# Stepwise mutation of a nanobody against a Tomitella YqgE/AlgH family protein

The target was a YqgE/AlgH family protein from Tomitella, possibly a single domain of it.

Target sequence: MTYPADGEGRQESPVAQVGPGSLLVSGTHLSEPVFRRSVIYVIENNDGGTLGMVLNRPSETPLVDGLPEWSEVCSPAKVFHLGGPVKLDGALCLGVLRRGAGIDGVDGMTRVDGRVVLIDVAADPLDVAPLVEGARIFVGYSGWTFGQLDGELLRDDWMVFTSRPGDVIAPPEVDLWASVLRRQPQPWAMLATHPIDVGRN

Starting nanobody (numbered sequentially, not by an antibody scheme): QVQLQESGGGLVQAGGSLRLSCAASGYTFSTGAMGWYRQAPGKEREFVAAITRFRVPIYADSVKGRFTISRDNAKNTVYLQMNSLKPEDTAVYYCAATSSWEGPPDYWGQGTQVTVSS

Modelled complex:
Amino acid sequence: MTYPADGEGRQESPVAQVGPGSLLVSGTHLSEPVFRRSVIYVIENNDGGTLGMVLNRPSETPLVDGLPEWSEVCSPAKVFHLGGPVKLDGALCLGVLRRGAGIDGVDGMTRVDGRVVLIDVAADPLDVAPLVEGARIFVGYSGWTFGQLDGELLRDDWMVFTSRPGDVIAPPEVDLWASVLRRQPQPWAMLATHPIDVGRN
Amino acid sequence: QVQLQESGGGLVQAGGSLRLSCAASGYTFSTGAMGWYRQAPGKEREFVAAITRFRVPIYADSVKGRFTISRDNAKNTVYLQMNSLKPEDTAVYYCAATSSWEGPPDYWGQGTQVTVSS
Repeated sequence: MTYPADGEGRQESPVAQVGPGSLLVSGTHLSEPVFRRSVIYVIENNDGGTLGMVLNRPSETPLVDGLPEWSEVCSPAKVFHLGGPVKLDGALCLGVLRRGAGIDGVDGMTRVDGRVVLIDVAADPLDVAPLVEGARIFVGYSGWTFGQLDGELLRDDWMVFTSRPGDVIAPPEVDLWASVLRRQPQPWAMLATHPIDVGRN
Repeated sequence: QVQLQESGGGLVQAGGSLRLSCAASGYTFSTGAMGWYRQAPGKEREFVAAITRFRVPIYADSVKGRFTISRDNAKNTVYLQMNSLKPEDTAVYYCAATSSWEGPPDYWGQGTQVTVSS
């Protein structure tokens, strides 16, 4: 993503364009393993900071080993995902509501953006299952304190796009980073051909 | 009162292996996370690995693929299997436990020395 050159007098800070349902897609210059090709779903952005969830870091731990009652509700992935380094002793669930479903009267569900909901894993999975077309469980989350994300955006560490509901439950075998970029207009779509760096490009 | 006791440290040649153990007393780990940090001489303590109460492991990039963390909730014990050791892995290894990862861990062990000779 390219910001306008100096002298244009833009009033809006980059972080002001980020809100619930935004995607932070790592820039191609980020080669560190922790950031490379990451896609972060923004849950909250306010004066206290930004809360996000890395969507494309599956673990090897099956849900049946840690939260077996959620295994049937969560699809297509049946493994925990790593949402970020903060609060690793906790888990959060992102779900996609079926069209027309509401969450009134269901404890532990909060709308994030559109059909995407945040679900407390203490909620009863039997109450959740009929409402969602899919869900994903994350351990930990990503957080930025006030001003931190602004600095990262000004350095072009992240490209900012609007999510689709399916992004939060994209199958782990999908290259989500490339998929998000490919659906954008040029010049972002061409970035989707950037090679996966596994030591061979 | 919570006590974390590390064991399994020692001297090993580069390329070798060690298995560290951390036994906990006075604390039930079925609801928390446990991990390992290390401190080399003249350096700050750094994260090595953690395992959540859901048995999800997390590793520092420097040890990924070489170290394996695991837990035995019945024994309140966490293990760190360290393979393909390098001289750079020389440090005091500390077991740590937390009920929240929003700040530094709540509890630290006394540490166990790991020395990797070239």

All structures and binding outcomes described here were computed, and none was measured.

## Round 1. Phe54Met

Phe54Met, in CDR2 of the binder, greatly reduced predicted binding. The original phenylalanine had rested against target Gly66, Leu67, Phe80, Gly90 and Ala91, a nonpolar patch well suited to a flat aromatic ring. With methionine, the model could not place the nanobody reliably, so no new contacts could be assigned. A thinner, more flexible side chain probably covered this patch less well. The starting design remained the template for further mutations.

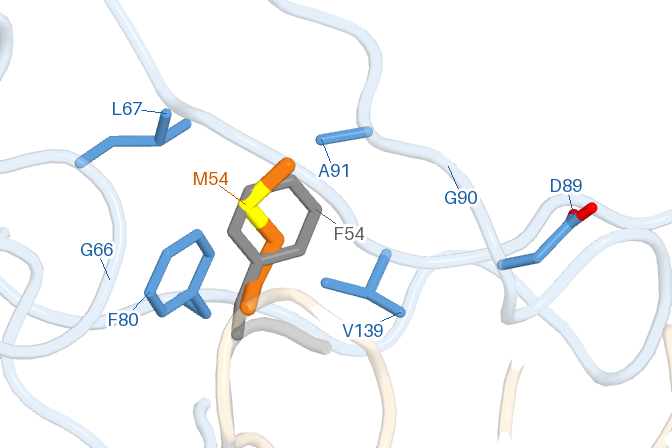
Phe54Met beside target Gly66, Leu67, Phe80, Gly90 and Ala91, with the old side chain in gray, the new one in orange and target residues in blue. In every panel, a dashed line is a polar contact in that particular model; some don't hold up in repeat predictions, and the text doesn't count them.

## Round 2. Gly32Ser

With Gly32Ser in CDR1, computed binding went up. The glycine had made no consistent contact with the target, whereas the serine grazed target Asp89. Meanwhile, binder Arg53 lost its hydrogen bond to the Asp89 backbone. These contacts did not readily explain the gain, although replacing a flexible glycine may have steadied the loop. The Ser32 variant became the template.

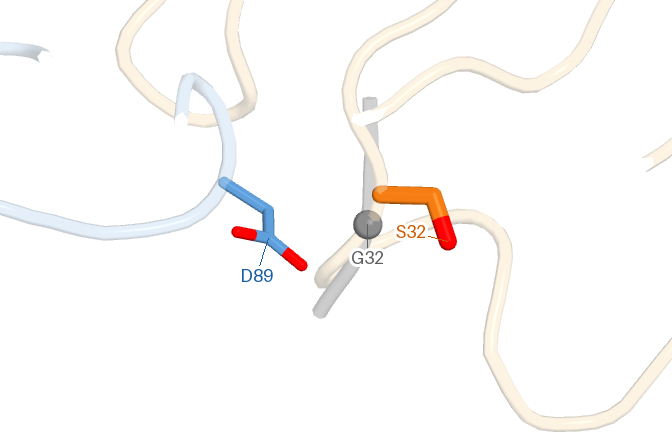
Gly32Ser with target Asp89.

## Round 3. Phe54Met

Phe54Met, now made alongside Ser32, underperformed the template in silico. Phenylalanine had covered target Gly66, Leu67, Phe80 and Ala91, while methionine held only Leu67 and Phe80. Binder Arg53 regained its hydrogen bond to the backbone of target Asp89, but this did not make up the difference. Together with round 1, the result suggested that hydrophobicity alone was insufficient at position 54 and that the breadth of the ring mattered. Phe54 was retained.

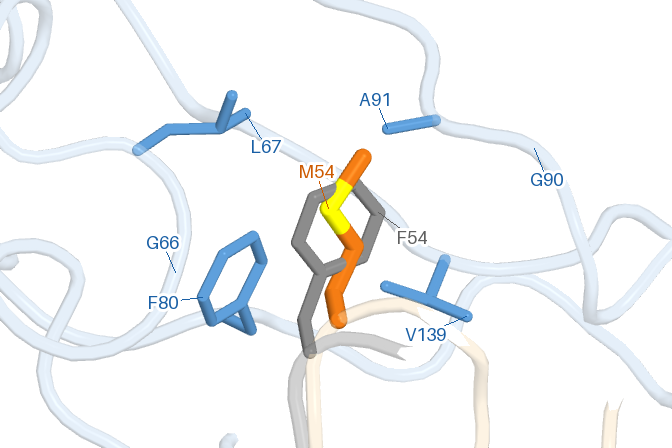
Phe54Met with target Gly66, Leu67, Phe80 and Ala91.

## Round 4. Ser100Met

The CDR3 mutation Ser100Met made the nanobody less likely to bind, by the model. Ser100 had formed a hydrogen bond to the backbone of target Pro85. Methionine, which has no hydroxyl to donate such a bond, only skimmed target Pro85, Val86, Lys87 and Leu88. Loose contact along this loop appeared to be a poor substitute for a well-placed polar interaction, and the template kept its serine.

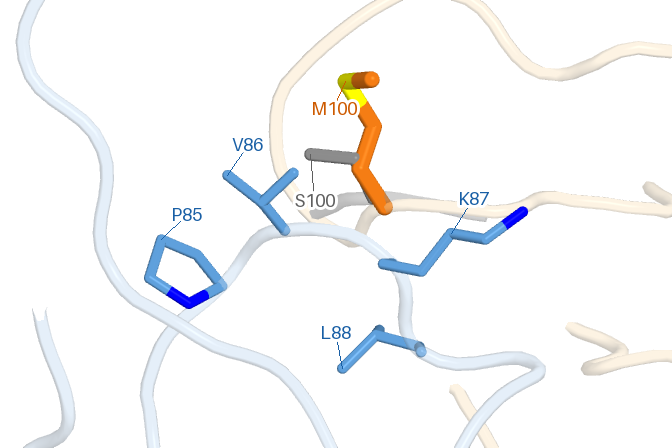
Ser100Met with target Pro85, Val86, Lys87 and Leu88.

## Round 5. Ile58His

Predicted binding fell sharply with Ile58His in CDR2. The isoleucine had lain against target Leu82 and Leu88, in a typical contact between aliphatic side chains. The histidine variant yielded no dependable model of the complex. A polar, rigid imidazole was plausibly a poor match for the leucines in both chemistry and shape. The mutation was discarded.

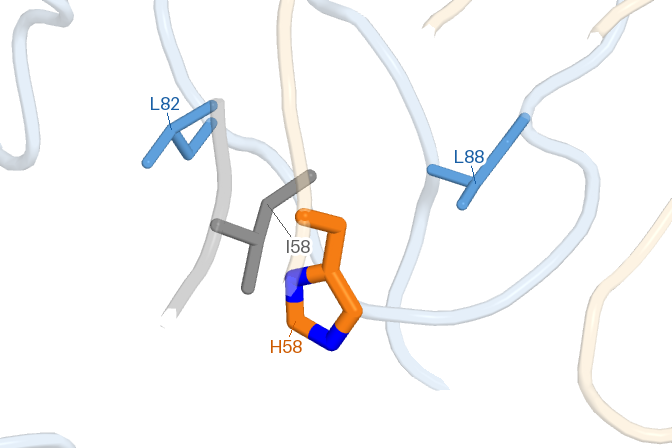
Ile58His with target Leu82 and Leu88.

## Round 6. Phe54Tyr+Ser99Glu

The variant carrying Phe54Tyr+Ser99Glu was expected to be a weaker binder than the template. In CDR2, tyrosine preserved the contacts of phenylalanine with target Gly66, Leu67, Phe80 and Ala91. In CDR3, Ser99 had been hydrogen-bonded, backbone to backbone, with target Lys87 and Leu88, whereas Glu99 merely brushed target Asp89. The binder also lost the contact of Ala33 with target Leu88, and both the Ser100 hydrogen bond and the Trp101 contact with target Pro85.

The losses clustered around CDR3, suggesting that a long, acidic side chain near the acidic Asp89 had displaced the loop. This round alone could not separate the two mutations, and neither was kept.

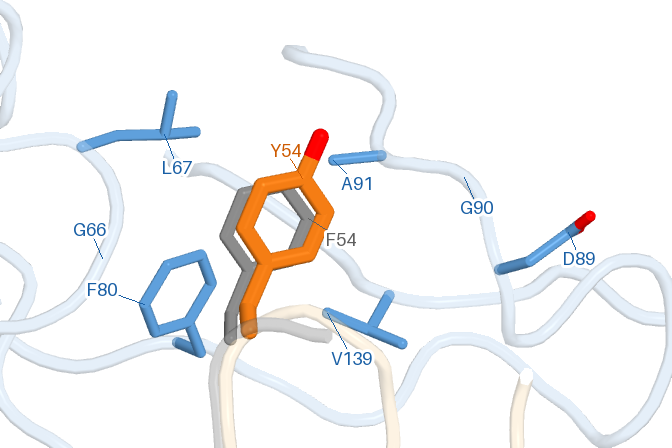
Phe54Tyr with target Gly66, Leu67, Phe80 and Ala91.

## Round 7. Thr31Ser+Ser99Leu

Computed binding went down with Thr31Ser+Ser99Leu. Position 31, in CDR1, made only marginal contact with target Asp89 before and after the change. Leu99 lost the main-chain hydrogen bonding of Ser99 with target Lys87 and Leu88, retaining just a light touch on Leu88. Binder Ala33 and Arg53 gained hydrogen bonds to target Asp89, without rescuing the design.

As in round 6, a larger residue at position 99 coincided with loss of the backbone pairing, although a contribution from Thr31Ser could not be excluded. The template stayed as it was.

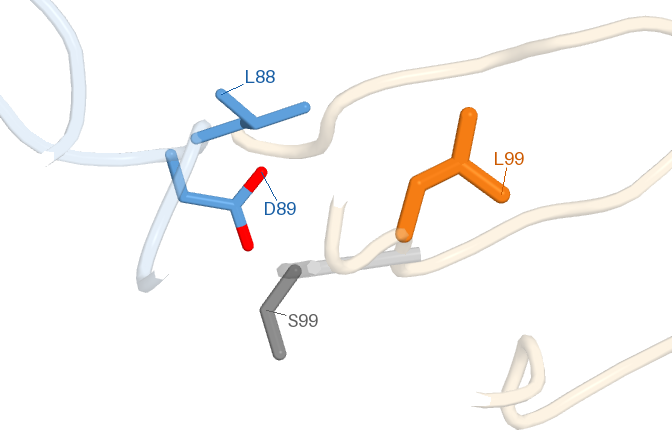
Ser99Leu with target Leu88 and Asp89.

## Round 8. Trp101Asn

Trp101Asn in CDR3 left the nanobody far less likely to bind, according to the model. The tryptophan had spread across target Gly84, Pro85 and Leu88, while asparagine made only glancing contact with Pro85 and Leu88. An indole ring offers a broad face to proline, leucine and the exposed backbone of glycine, and a small polar amide probably could not replace that buried surface. Trp101 was retained.

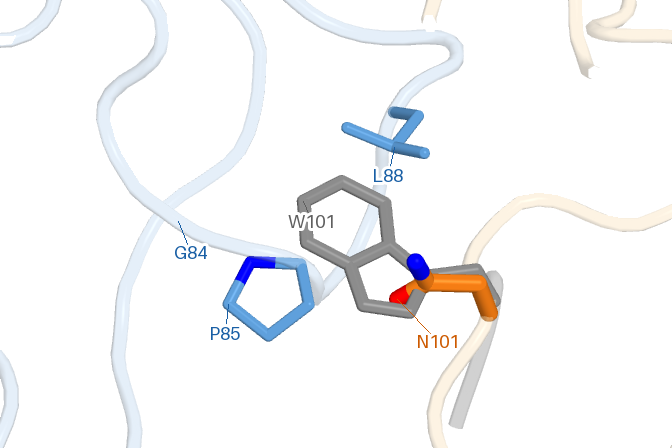
Trp101Asn with target Gly84, Pro85 and Leu88.

## Round 9. Phe54Tyr+Ser99Thr

Phe54Tyr+Ser99Thr outperformed the template in silico. Tyr54 occupied the same patch as phenylalanine, formed by target Gly66, Leu67, Phe80 and Ala91. Thr99, which like serine is small and bears a hydroxyl, preserved the backbone pairing with target Lys87 and Leu88.

This variant differed from that of round 6 only at position 99, so threonine was clearly preferred to glutamate there. The contacts did not reveal whether the gain over the template came from Tyr54, Thr99 or both. Both mutations were carried forward.

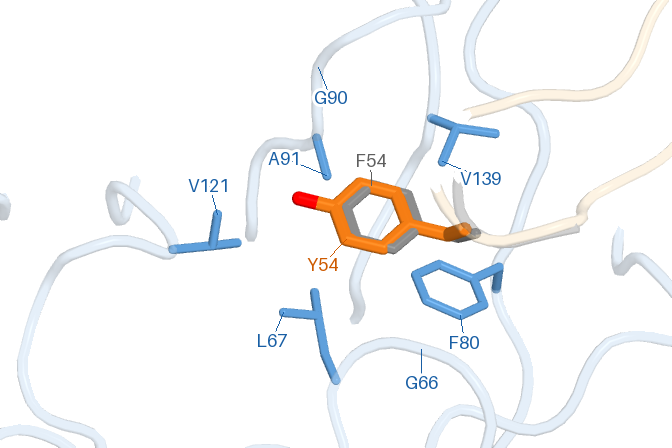
Phe54Tyr with target Gly66, Leu67, Phe80, Ala91 and Val139.

## Round 10. Ala50Lys

Introducing Ala50Lys in CDR2 reduced predicted binding severely. The alanine had sat just within reach of target Leu88, and with lysine the model found no convincing bound arrangement. A long, charged side chain may have crowded the leucine or been buried without a partner for its charge. The slight contact made by alanine evidently did not imply that the position was free to vary, and Ala50 was kept.

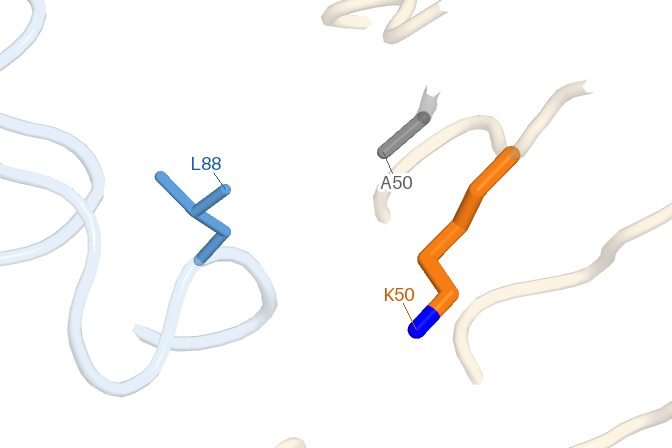
Ala50Lys with target Leu88.

## Round 11. Arg53Asn+Ser100Ile

Arg53Asn+Ser100Ile gave a design expected to bind more weakly. In CDR2, asparagine lay against target Asp89 as arginine had, though without a positive charge to complement it. In CDR3, Ile100 gave up the serine's hydrogen bond to the backbone of target Pro85 and only grazed Pro85 and Leu88. This echoed round 4 and was consistent with a need for the hydroxyl at position 100, but the effect of Arg53Asn was not isolated. Neither mutation entered the template.

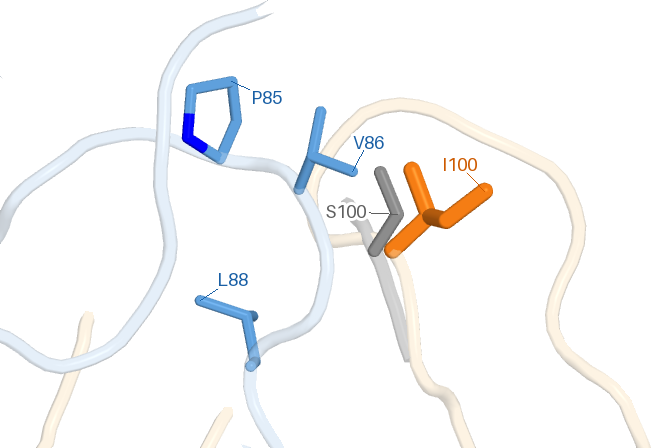
Ser100Ile with target Pro85, Val86 and Leu88.

## Round 12. Ala50Ile+Thr52His

The CDR2 pair Ala50Ile+Thr52His underperformed the template in silico by a wide margin. Ile50 made fuller contact with target Leu88 than alanine had. Thr52 had rested on target Val139, and His52 kept that contact, added Leu88 and formed hydrogen bonds to the backbone of target Leu88 and Gly90.

The richer contacts therefore did not account for the outcome. One possibility was that enlarging side chains around Leu88 strained the overall fit, although the share of each mutation was unknown. Both were discarded.

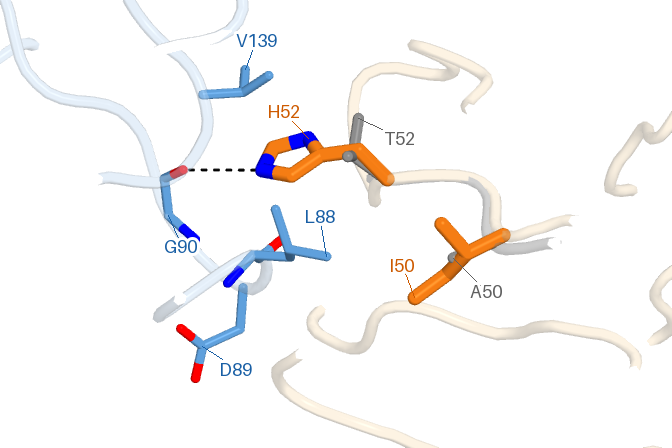
Ala50Ile+Thr52His with target Leu88, Gly90 and Val139.

## Round 13. Thr99Val

Thr99Val lowered computed binding. The threonine's backbone pairing with target Lys87 and Leu88 gave way to a faint contact between valine and Leu88, while binder Ala33 gained a contact with target Asp89.

Valine has nearly the shape of threonine, with a methyl in place of the hydroxyl, so size alone could not explain the behavior of position 99. Serine and threonine supported the pairing, whereas glutamate, leucine and valine did not. The hydroxyl may have held CDR3 in the conformation its backbone needed to meet the target. Thr99 stayed in the template.

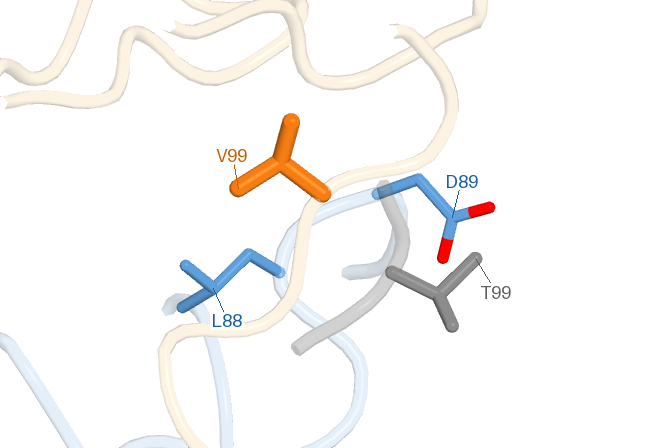
Thr99Val with target Leu88 and Asp89.

## Round 14. Arg55Gly+Thr98Ile

With Arg55Gly+Thr98Ile, predicted binding improved. In CDR2, the backbone of Arg55 had been hydrogen-bonded to target Thr61, which Gly55 touched only lightly. In CDR3, Thr98 had lacked any persistent target contact, and Ile98 just reached target Leu88. Elsewhere in the binder, Arg53 gained a main-chain hydrogen bond with the backbone of target Leu88, Tyr54 extended to target Val139, and Ile58 lost contact with Leu88.

Glycine may have let CDR2 settle into a better position, and isoleucine may have added nonpolar cover near Leu88, but neither was tested alone. The double mutant became the template.

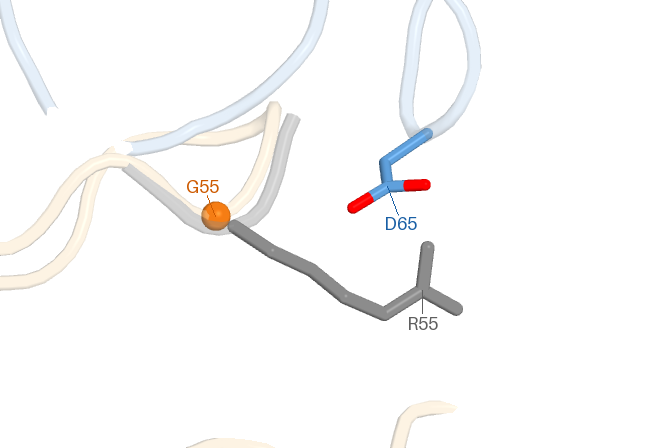
Arg55Gly with target Asp65.

## Round 15. Thr52Phe

The Thr52Phe variant was expected to be a much weaker binder. Thr52, in CDR2, had fitted against target Leu88 and Val139, and with phenylalanine no trustworthy binding mode emerged. Although these neighbors were hydrophobic, the space beside them was probably too tight for a ring, an interpretation also compatible with the His52 variant of round 12. The threonine was retained.

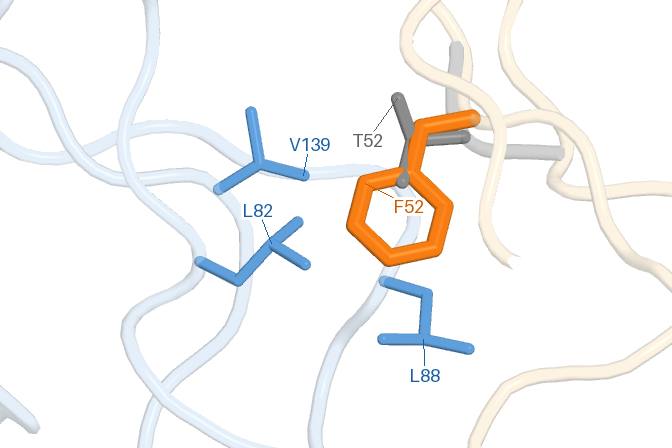
Thr52Phe with target Leu82, Leu88 and Val139.

## Round 16. Ile58Tyr

Computed binding dropped steeply with Ile58Tyr. Isoleucine had contacted target Leu82, and tyrosine reached both Leu82 and Leu88. However, binder Tyr54 lost its contact with target Val139, and binder Trp101 lost its contact with target Gly84. The larger ring seemed to gain local contact at the expense of both CDR2 and CDR3. Together with the histidine result in round 5, this pointed to a preference for a compact aliphatic residue, and Ile58 was kept.

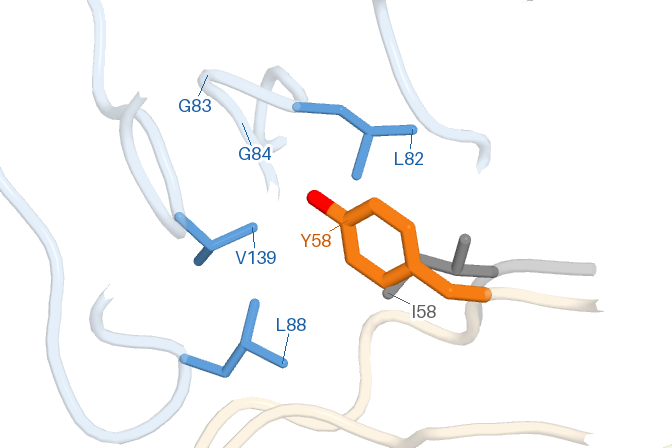
Ile58Tyr with target Leu82, Gly84, Leu88 and Val139.

## Final design and preferences of the target

The best design was the template from round 14, which carried Gly32Ser+Phe54Tyr+Arg55Gly+Thr98Ile+Ser99Thr. Its predicted binding was greatly improved over the starting nanobody, although the modelled interface was only moderately confident.

Final sequence: QVQLQESGGGLVQAGGSLRLSCAASGYTFSTSAMGWYRQAPGKEREFVAAITRYGVPIYADSVKGRFTISRDNAKNTVYLQMNSLKPEDTAVYYCAAITSWEGPPDYWGQGTQVTVSS

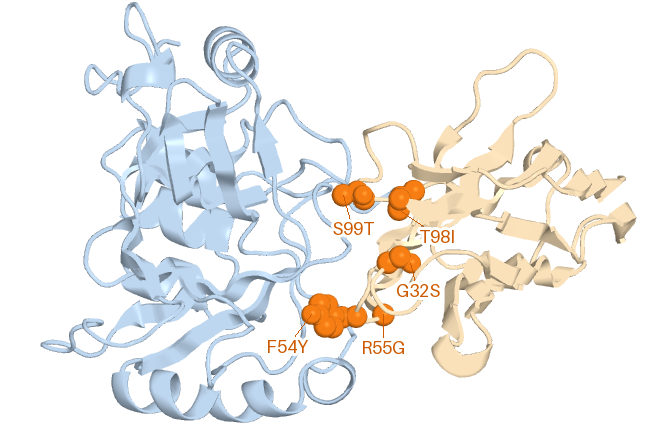
The whole final complex, with the target in pale blue, the binder in pale orange and the side chains that differ from the start as orange spheres.

The predictions favored a binder that gripped the target loop from Leu82 to Asp89 and covered the neighboring nonpolar patch. Large aromatic side chains suited two binder positions: Tyr54 lay over target Gly66, Leu67, Phe80, Ala91 and Val139, and Trp101 over target Leu82, Gly84, Pro85 and Leu88. Small hydroxyl-bearing residues suited positions 99 and 100, where Thr99 paired with the backbone of target Lys87 and Leu88, and Ser100 bonded to that of Pro85. Compact residues were favored at binder Ala50 and Thr52, near target Leu88, and at Ile58, against target Leu82.

Binder Arg53 added a backbone hydrogen bond with target Leu88 and a contact with Asp89, but was never varied alone. Other contacts went untested: binder Ala33 with target Leu88, Val56 with target Thr61, Phe80 and Val139, Glu102 with target Pro85, and framework Asp61 with target Pro33.

The predictions disfavored removing the rings at binder positions 54 and 101, removing the hydroxyls at 99 and 100, and placing bulky or charged side chains at 50, 52 or 58. Extra contacts were no guarantee of better predicted binding, particularly when they came at the cost of the backbone pairing or the aromatic contacts.